Scientist: The target is a cold-shock protein from Bifidobacteriaceae, and the binder is a 94-residue minibinder.

Target sequence: MPSGRVRWFDAKKGFGFIESDDGHDVFLPQTALPKDTRDVRKGAKVEYSVIDGSKGPVAMDVTFVKSAPSLVKATRPKPDDMSAIVEDLIKLLDSAGNQLRRHRYPSASDSKKLATLLRAVADNFDVQE

Starting binder: GDPELDRVFFGTMTQMILLEGIKLFYLNAPERFSSEEERRREFERFAIENYGATPEEARRLFELLRKFHERIKKNPNLTDEELKEEVRKLLAEQ

Backbone model:
């Protein structure tokens, strides 16, 4: 079944285009849409049949594909929550520093957890907006 | 281990692990695993290798992941914010 995403749809003109998963445009007439379609959102994922029209491929029997739940974006903690994490981290690093001054690293398990926590905190600071 | 480190680690990382894990192990490619046992083994490996979980911690994290999936599977179109809220509710119940 051909699939793609709505590039745009102009309800006043009664047509738009689908960008197929192969990257080419397919004409999307309003008559190809399900009955009672009210809004056609840019980027909506669709499956459709295609026929050859005089000016190129034409979609028919369009079905809007329900997306899997959106991938949860790695969520940066809110500043208040991040502040609490940082305060706890300072205490953990102070404890690790005391162990180092006694010429010991934390255990292998504790060291891995600390390293993992440090990487997670660094990633939350290094978010490109 | 260090109980305070464990508290801070799990208080910080569990939500992130579950949000990433629900994507990788249930939502993104649900047919990828041929059995629940395979899903469990692959998730536990993921938690150990990427987050430093012990095997027991990885098992506990998978049980939370399974509960998270049970909460959300009836609502297939949850937004990112809705998923975050559901994991918060789950963790508050623990």
């Amino acid at each position: 079944m051909p699939s793609g995403r709505v590039r745009w749809f102009d309800a006043k003109k009664g047509f738009g285009f689908i960008e197929s998963d192969d990257g080419h445009d397919v004409f999307l007439p309003q008559t190809a849409l399900p009955k009672d379609t009210r809004d056609v959102r840019k980027g909506a994922k669709v499956e459709y049949s295609v026929i050859d029209g005089s000016k190129g491929p034409v979609a028919m029997d369009v079905t809007f594909v329900k997306s899997a739940p959106s991938l949860v974006k790695a969520t940066r903690p809110k500043p208040d929550d991040m502040s609490a994490i940082v305060e706890d981290l300072i205490k953990l690093l102070d404890s690790a520093g005391n162990q180092l001054r006694r010429h010991r690293y934390p255990s292998a398990s504790d060291s891995k957890k600390l390293a993992t926590l440090l990487r997670a905190v660094a990633d939350n600071f290094d978010v490109q907006e | 281990g260090d109980p305070e480190l464990d508290r801070v680690f799990f208080g910080t990382m569990t939500q992130m692990i579950l949000l990433e894990g629900i994507k990788l192990f249930y939502l993104n490619a649900p047919e990828r695993f041929s059995s629940e046992e395979e899903r469990r083994r692959e998730f536990e490996r993921f938690a150990i290798e990427n987050y430093g979980a012990t095997p027991e911690e990885a098992r506990r994290l998978f049980e939370l992941l399974r509960k998270f999936h049970e909460r959300i599977k009836k609502n297939p179109n949850l937004t990112d914010e809705e998923l975050k809220e559901e994991v918060r509710k789950l963790l508050a119940e623990q």

Where do they meet?

Colleague: At a largely helical site. The binder's first helix covers the target's nonpolar Ile85, Leu92, Leu117 and Ala120, bordered by charged Asp88, Asp110 and Lys113. All the structures and changes in binding here come from computation, not measurement.

Scientist: Take F9I with L19I, in helix 1. Binder Phe9 rests against target Lys113 and Thr116, while binder Leu19 grazes target Thr75.

Colleague: That mutant is a poorer predicted binder than the start, with no reliable placement on the target. Isoleucine may lack the ring's reach, but either substitution could be responsible.

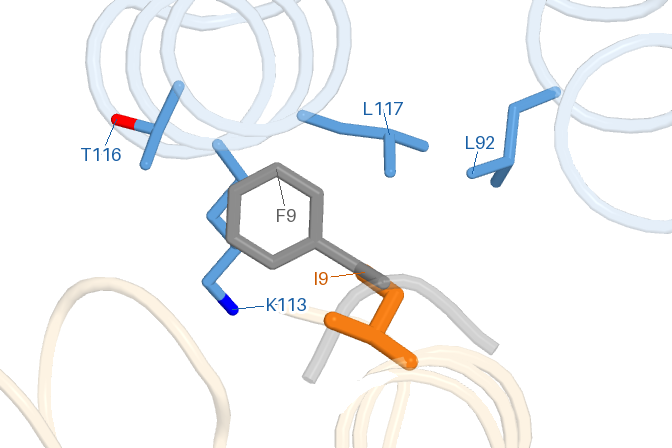
F9I beside target Leu92, Lys113, Thr116 and Leu117, with the old side chain gray, the new orange and target residues blue. Here and below, any dashes link polar atoms that lie close in one sampled model; the text goes by what most predictions agree on, which may be fewer bonds.

Scientist: What about V8F? Binder Val8 sits against target Asp88 and Leu92.

Colleague: It is expected to be a weaker binder, and its pose is uncertain. The ring probably needs more room than valine leaves.

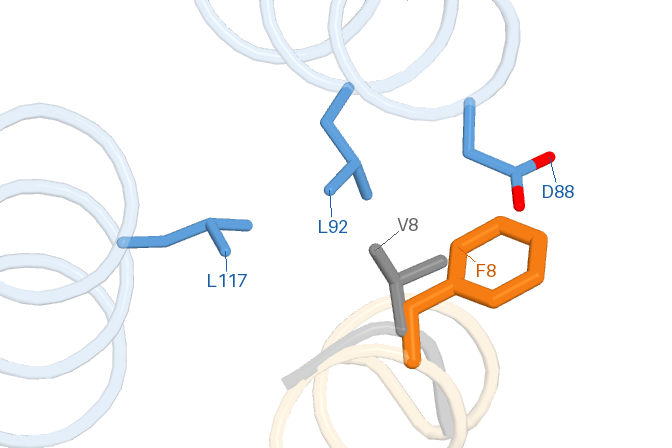
V8F laid onto the earlier pose, near target Asp88, Leu92 and Leu117.

Scientist: And E4G with L5M? Binder Glu4 lies near the similarly charged target Asp88, and binder Leu5 contacts target Leu92, Asp110 and Lys113.

Colleague: The pair makes a poorer predicted binder, without a dependable pose. Any relief from repulsion may be outweighed by glycine loosening the helix or methionine fitting less snugly.

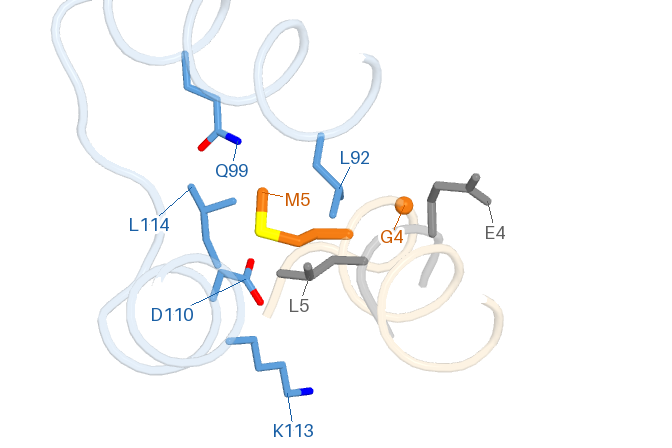
L5M and E4G with target Leu92, Gln99, Asp110, Lys113 and Leu114.

Scientist: Consider L19E with G52E. Binder Leu19 skims target Thr75, and Gly52, in a binder loop, brushes target Lys112 and Lys113.

Colleague: This is expected to be a weaker binder, and its contacts are unclear. Glutamate might complement those lysines, but losing a flexible glycine or a nonpolar leucine could cost more.

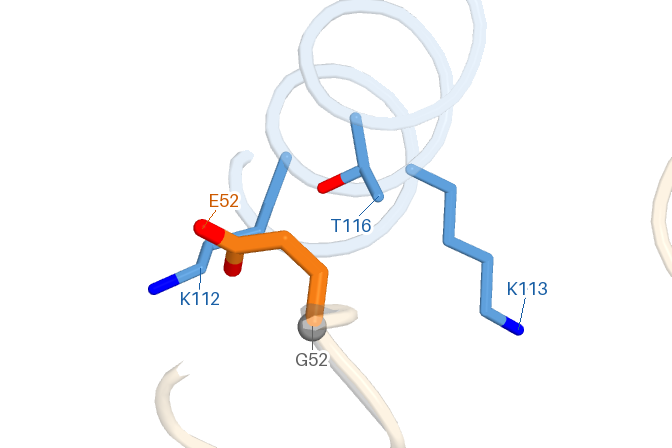
G52E laid onto the earlier pose, near target Lys112, Lys113 and Thr116.

Scientist: In helix 4, binder Asp80 lightly touches target Leu71. What does D80N do?

Colleague: It gives a poorer predicted binder with no trustworthy placement, so the start remains the incumbent. Asparagine is similar in size, suggesting the charge matters, though that faint contact doesn't explain why.

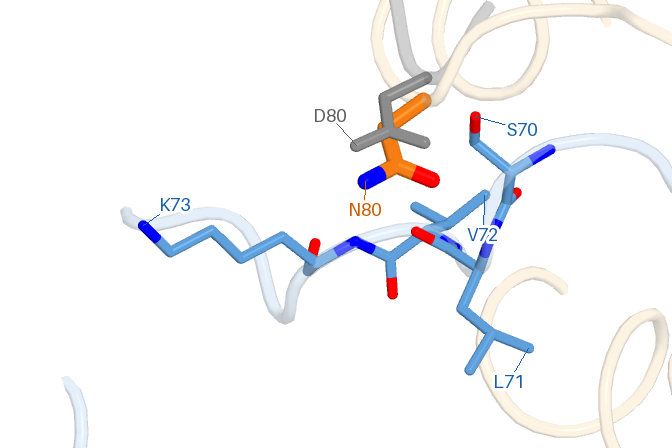
D80N laid onto the earlier pose, near target Ser70, Leu71, Val72 and Lys73.

Scientist: How about G1S with F9Y? Binder Gly1 grazes target Asp110, and binder Phe9 lies against target Lys113 and Thr116.

Colleague: This mutant is a better predicted binder and becomes the incumbent. Ser1 still grazes Asp110, while Tyr9 keeps the ring's contacts and adds target Leu117. The pose shifts, bringing binder Phe10, Met16 and Leu19 against target Lys113, Val72 and Leu71, respectively. Broader packing may explain the gain, though neither substitution is isolated.

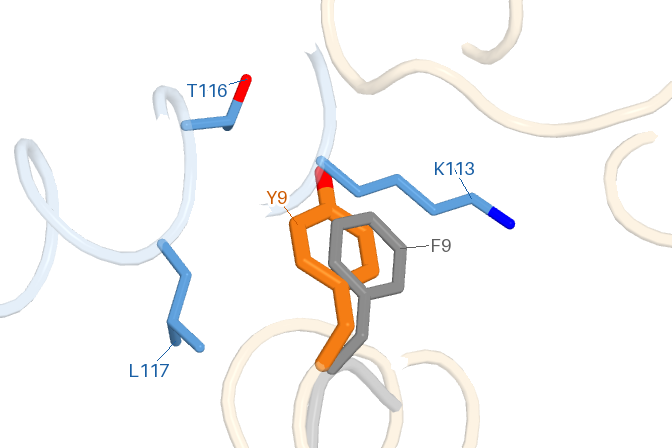
F9Y with target Lys113, Thr116 and Leu117, the old binder laid onto the new pose.

Scientist: Binder Glu81, in helix 4, only just reaches target Ala74. What happens with E81F?

Colleague: It is expected to be a stronger binder, so Phe81 is carried forward. The ring itself hardly meets Ala74. Elsewhere, binder Tyr51 and Asp80 settle against target Thr116 and Leu71, respectively, while binder Lys84 loses a hydrogen bond to Ala74's backbone. The benefit may be indirect.

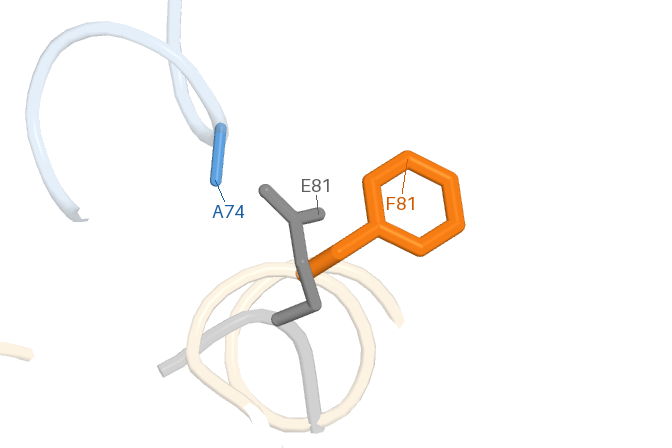
E81F beside target Ala74.

Scientist: And L19E alone, now that binder Leu19 rests on target Leu71?

Colleague: That is a far poorer predicted binder than the incumbent. Glu19 makes no lasting contact, the pose shifts, and hydrogen bonds from binder Glu20 to target Ser67 and binder Asp80 to target Ser70 disappear. A charge probably suits this nonpolar spot badly.

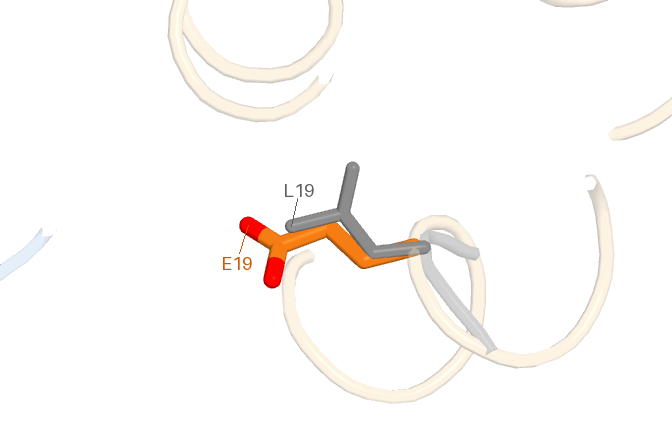
L19E, the old binder laid onto the new pose, with no target residue close enough to draw.

Scientist: What of R7F? Binder Arg7, in helix 1, forms a salt bridge with target Asp88.

Colleague: The mutant is expected to be a much weaker binder, and it cannot be placed reliably. Phenylalanine cannot pair with a carboxylate, so the lost bridge is the likely cause.

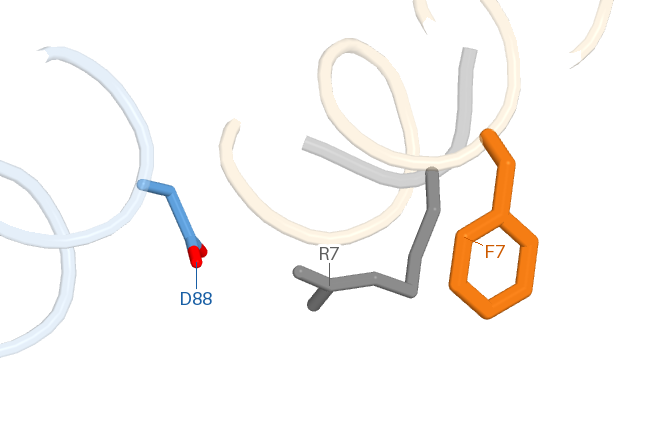
R7F beside target Asp88.

Scientist: Then K84S, in helix 4, where binder Lys84 leans on target Thr75?

Colleague: It is a far better predicted binder and takes over as incumbent. Ser84 nestles against target Ala74 and hydrogen-bonds to its backbone, which binder Arg88 now bonds to as well. Binder Gln15 gains contact with target Thr75, and binder Lys23 with target Leu71, although binder Tyr9 and Met13 leave target Leu117. The shorter side chain plausibly lets the surfaces close up around Ala74.

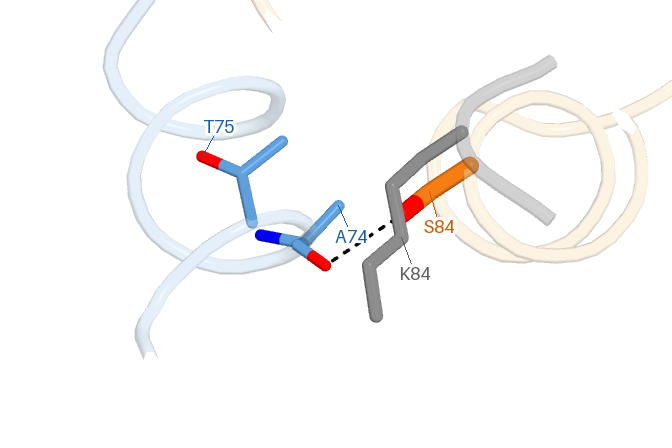
K84S with target Ala74 and Thr75.

Scientist: Suppose V8N comes with D80N. Binder Val8 contacts target Asp88 and Leu92. Binder Asp80 now hydrogen-bonds to target Ser70, lying against it and Leu71.

Colleague: A much weaker binder is expected, with no dependable pose. Asparagine may be too polar beside Leu92, and D80N was already unfavorable in the starting design, but their shares here can't be separated.

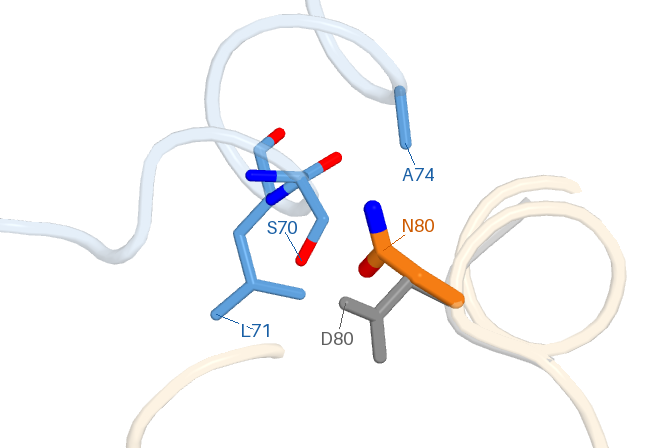
D80N laid onto the earlier pose, near target Ser70, Leu71 and Ala74.

Scientist: How does L19V fare, given binder Leu19's contact with target Leu71?

Colleague: It is a poorer predicted binder. Val19 touches target Leu71 and Thr75, and binder Glu20 gains contact with Leu71 but loses its hydrogen bond to target Ser67. Binder Lys23 and Tyr51 also part from target Leu71 and Thr116, respectively. Leucine's shape seems to matter as well as its nonpolar character.

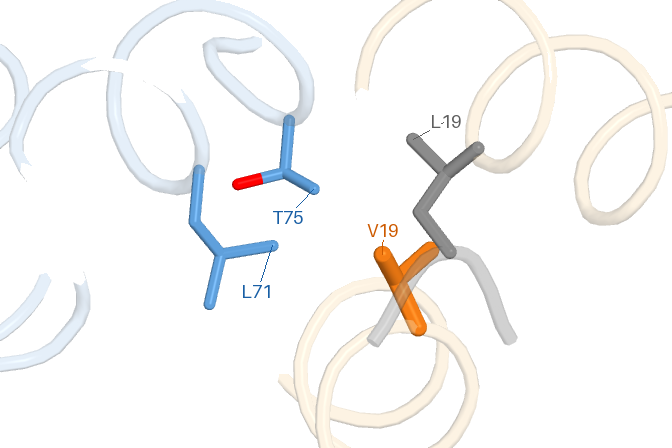
L19V with target Leu71 and Thr75.

Scientist: In helix 1, binder Asp6 forms a salt bridge with target Lys113 but sits near negatively charged target Asp110. What about D6W?

Colleague: The result is a far poorer predicted binder. Trp6 lies against Lys113 without pairing with its charge, and binder Phe10 loses touch with that lysine. The bridge is apparently worth more than relief from the repulsion, though tryptophan's bulk may also interfere.

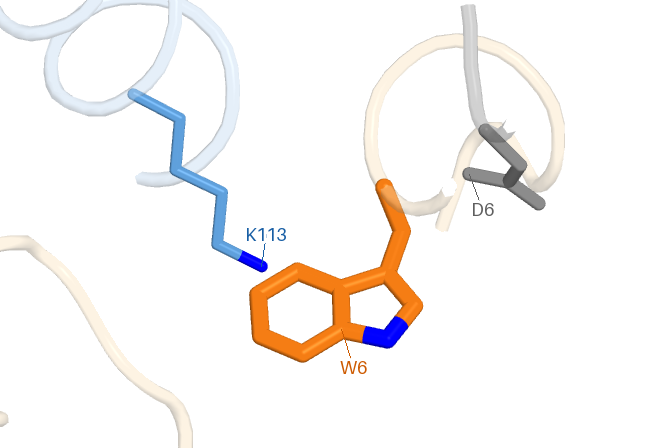
D6W beside target Lys113.

Scientist: And T12L with D80Q? Binder Thr12, in helix 1, meets target Ile85 and Leu117, while binder Asp80 engages target Ser70 and Leu71.

Colleague: Together they are expected to make a much weaker binder. In a shifted pose, Leu12 adds target Asp88 and Leu89, Gln80 moves to target Lys78, and binder Tyr9 regains Leu117. The Ser70 hydrogen bond goes, as do the contacts of binder Met16 with target Ser67 and binder Lys23 with Leu71, and binder Glu20's hydrogen bond to Ser67. Those losses may outweigh the extra packing, and either substitution could cause them.

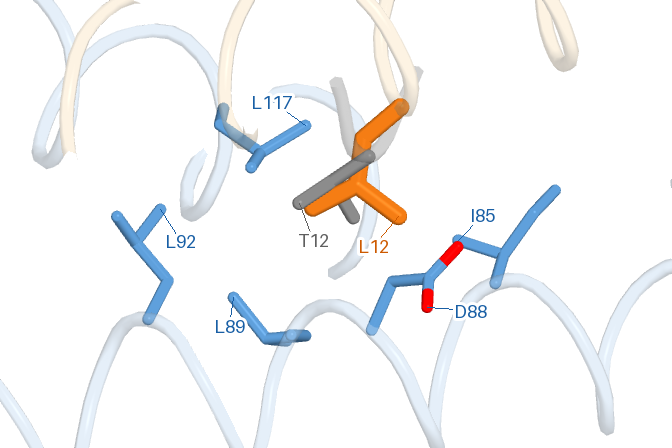
T12L with target Ile85, Asp88, Leu89, Leu92 and Leu117, the old binder laid onto the new pose.

Scientist: Binder Arg88, in helix 4, hydrogen-bonds to target Ala74's backbone. What does R88V do?

Colleague: Predicted binding is about the same, and the incumbent stays. Val88 has no persistent target contact, so that bond probably contributes little.

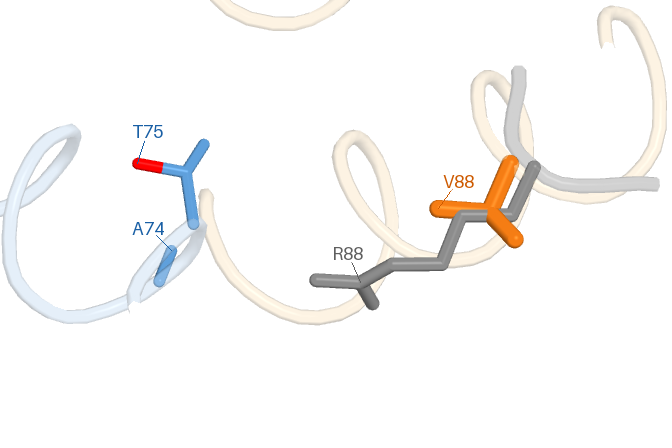
R88V with target Ala74 and Thr75.

Scientist: Take F10E with T12F. Binder Phe10 rests on target Lys113, and binder Thr12 on target Ile85 and Leu117.

Colleague: This mutant is a far poorer predicted binder and adopts a different pose. Glu10 finds no stable partner, and Phe12 keeps only Ile85. Crowding at position 12 or lost packing at position 10 could each contribute.

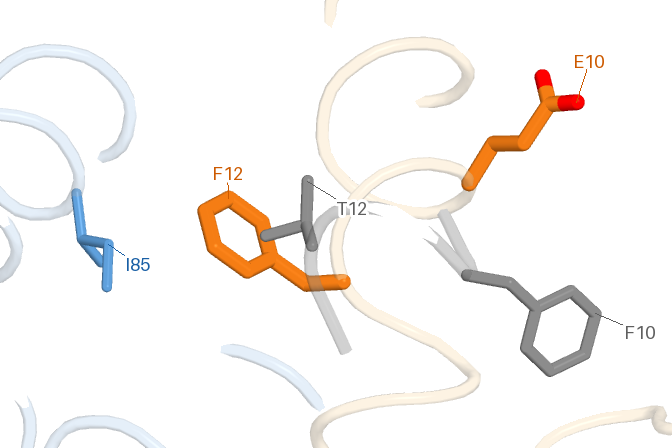
T12F and F10E with target Ile85, the old binder laid onto the new pose.

Scientist: What about R88E, reversing the charge where binder Arg88 bonds to target Ala74's backbone?

Colleague: It is expected to bind about as well as the incumbent, which keeps Arg88. Glu88 makes no sustained target contact, again suggesting a tolerant position.

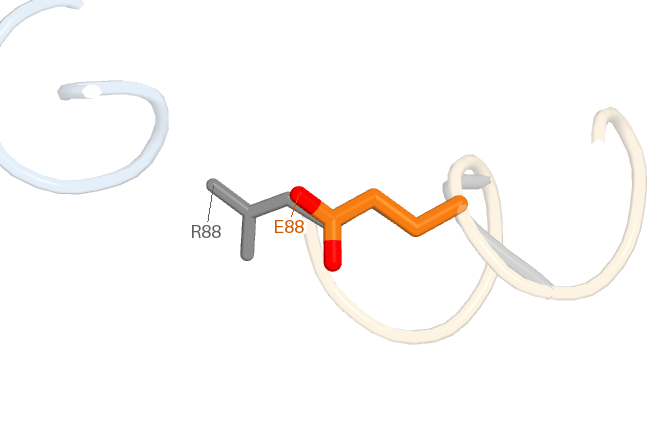
R88E, the old binder laid onto the new pose, with no target residue close enough to draw.

Scientist: Which design comes out best overall?

Colleague: The one carrying G1S, F9Y, E81F and K84S. It is a far better predicted binder than the start, with a confidently modelled interface.

Its sequence: SDPELDRVYFGTMTQMILLEGIKLFYLNAPERFSSEEERRREFERFAIENYGATPEEARRLFELLRKFHERIKKNPNLTDFELSEEVRKLLAEQ

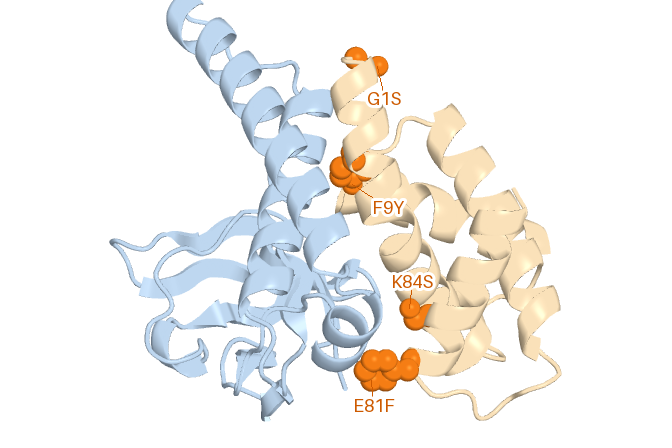
The whole final complex, with the target pale blue, the binder pale orange and side chains that differ from the start as orange spheres.

Scientist: So what does this target want from a binder?

Colleague: The predictions favor a first helix with well-fitted side chains: Leu5 and Val8 against target Leu92, compact Thr12 against target Ile85 and Leu117, aromatic Tyr9 and Phe10 along target Lys113, and Met16 and Leu19 over target Leu71. They also favor complementary charges, with binder Arg7 facing target Asp88 and binder Asp6 facing target Lys113.

On helix 4, they favor Asp80 bonding to target Ser70, a small hydrogen-bonding residue at 84 against target Ala74, and phenylalanine over glutamate at 81, while binder position 88 tolerates variety. They argue against trading those salt bridges for aromatic rings, or putting glutamate or valine at binder position 19. Bulk at binder position 8 is also disfavored, and possibly at 12, where the evidence comes only from paired substitutions.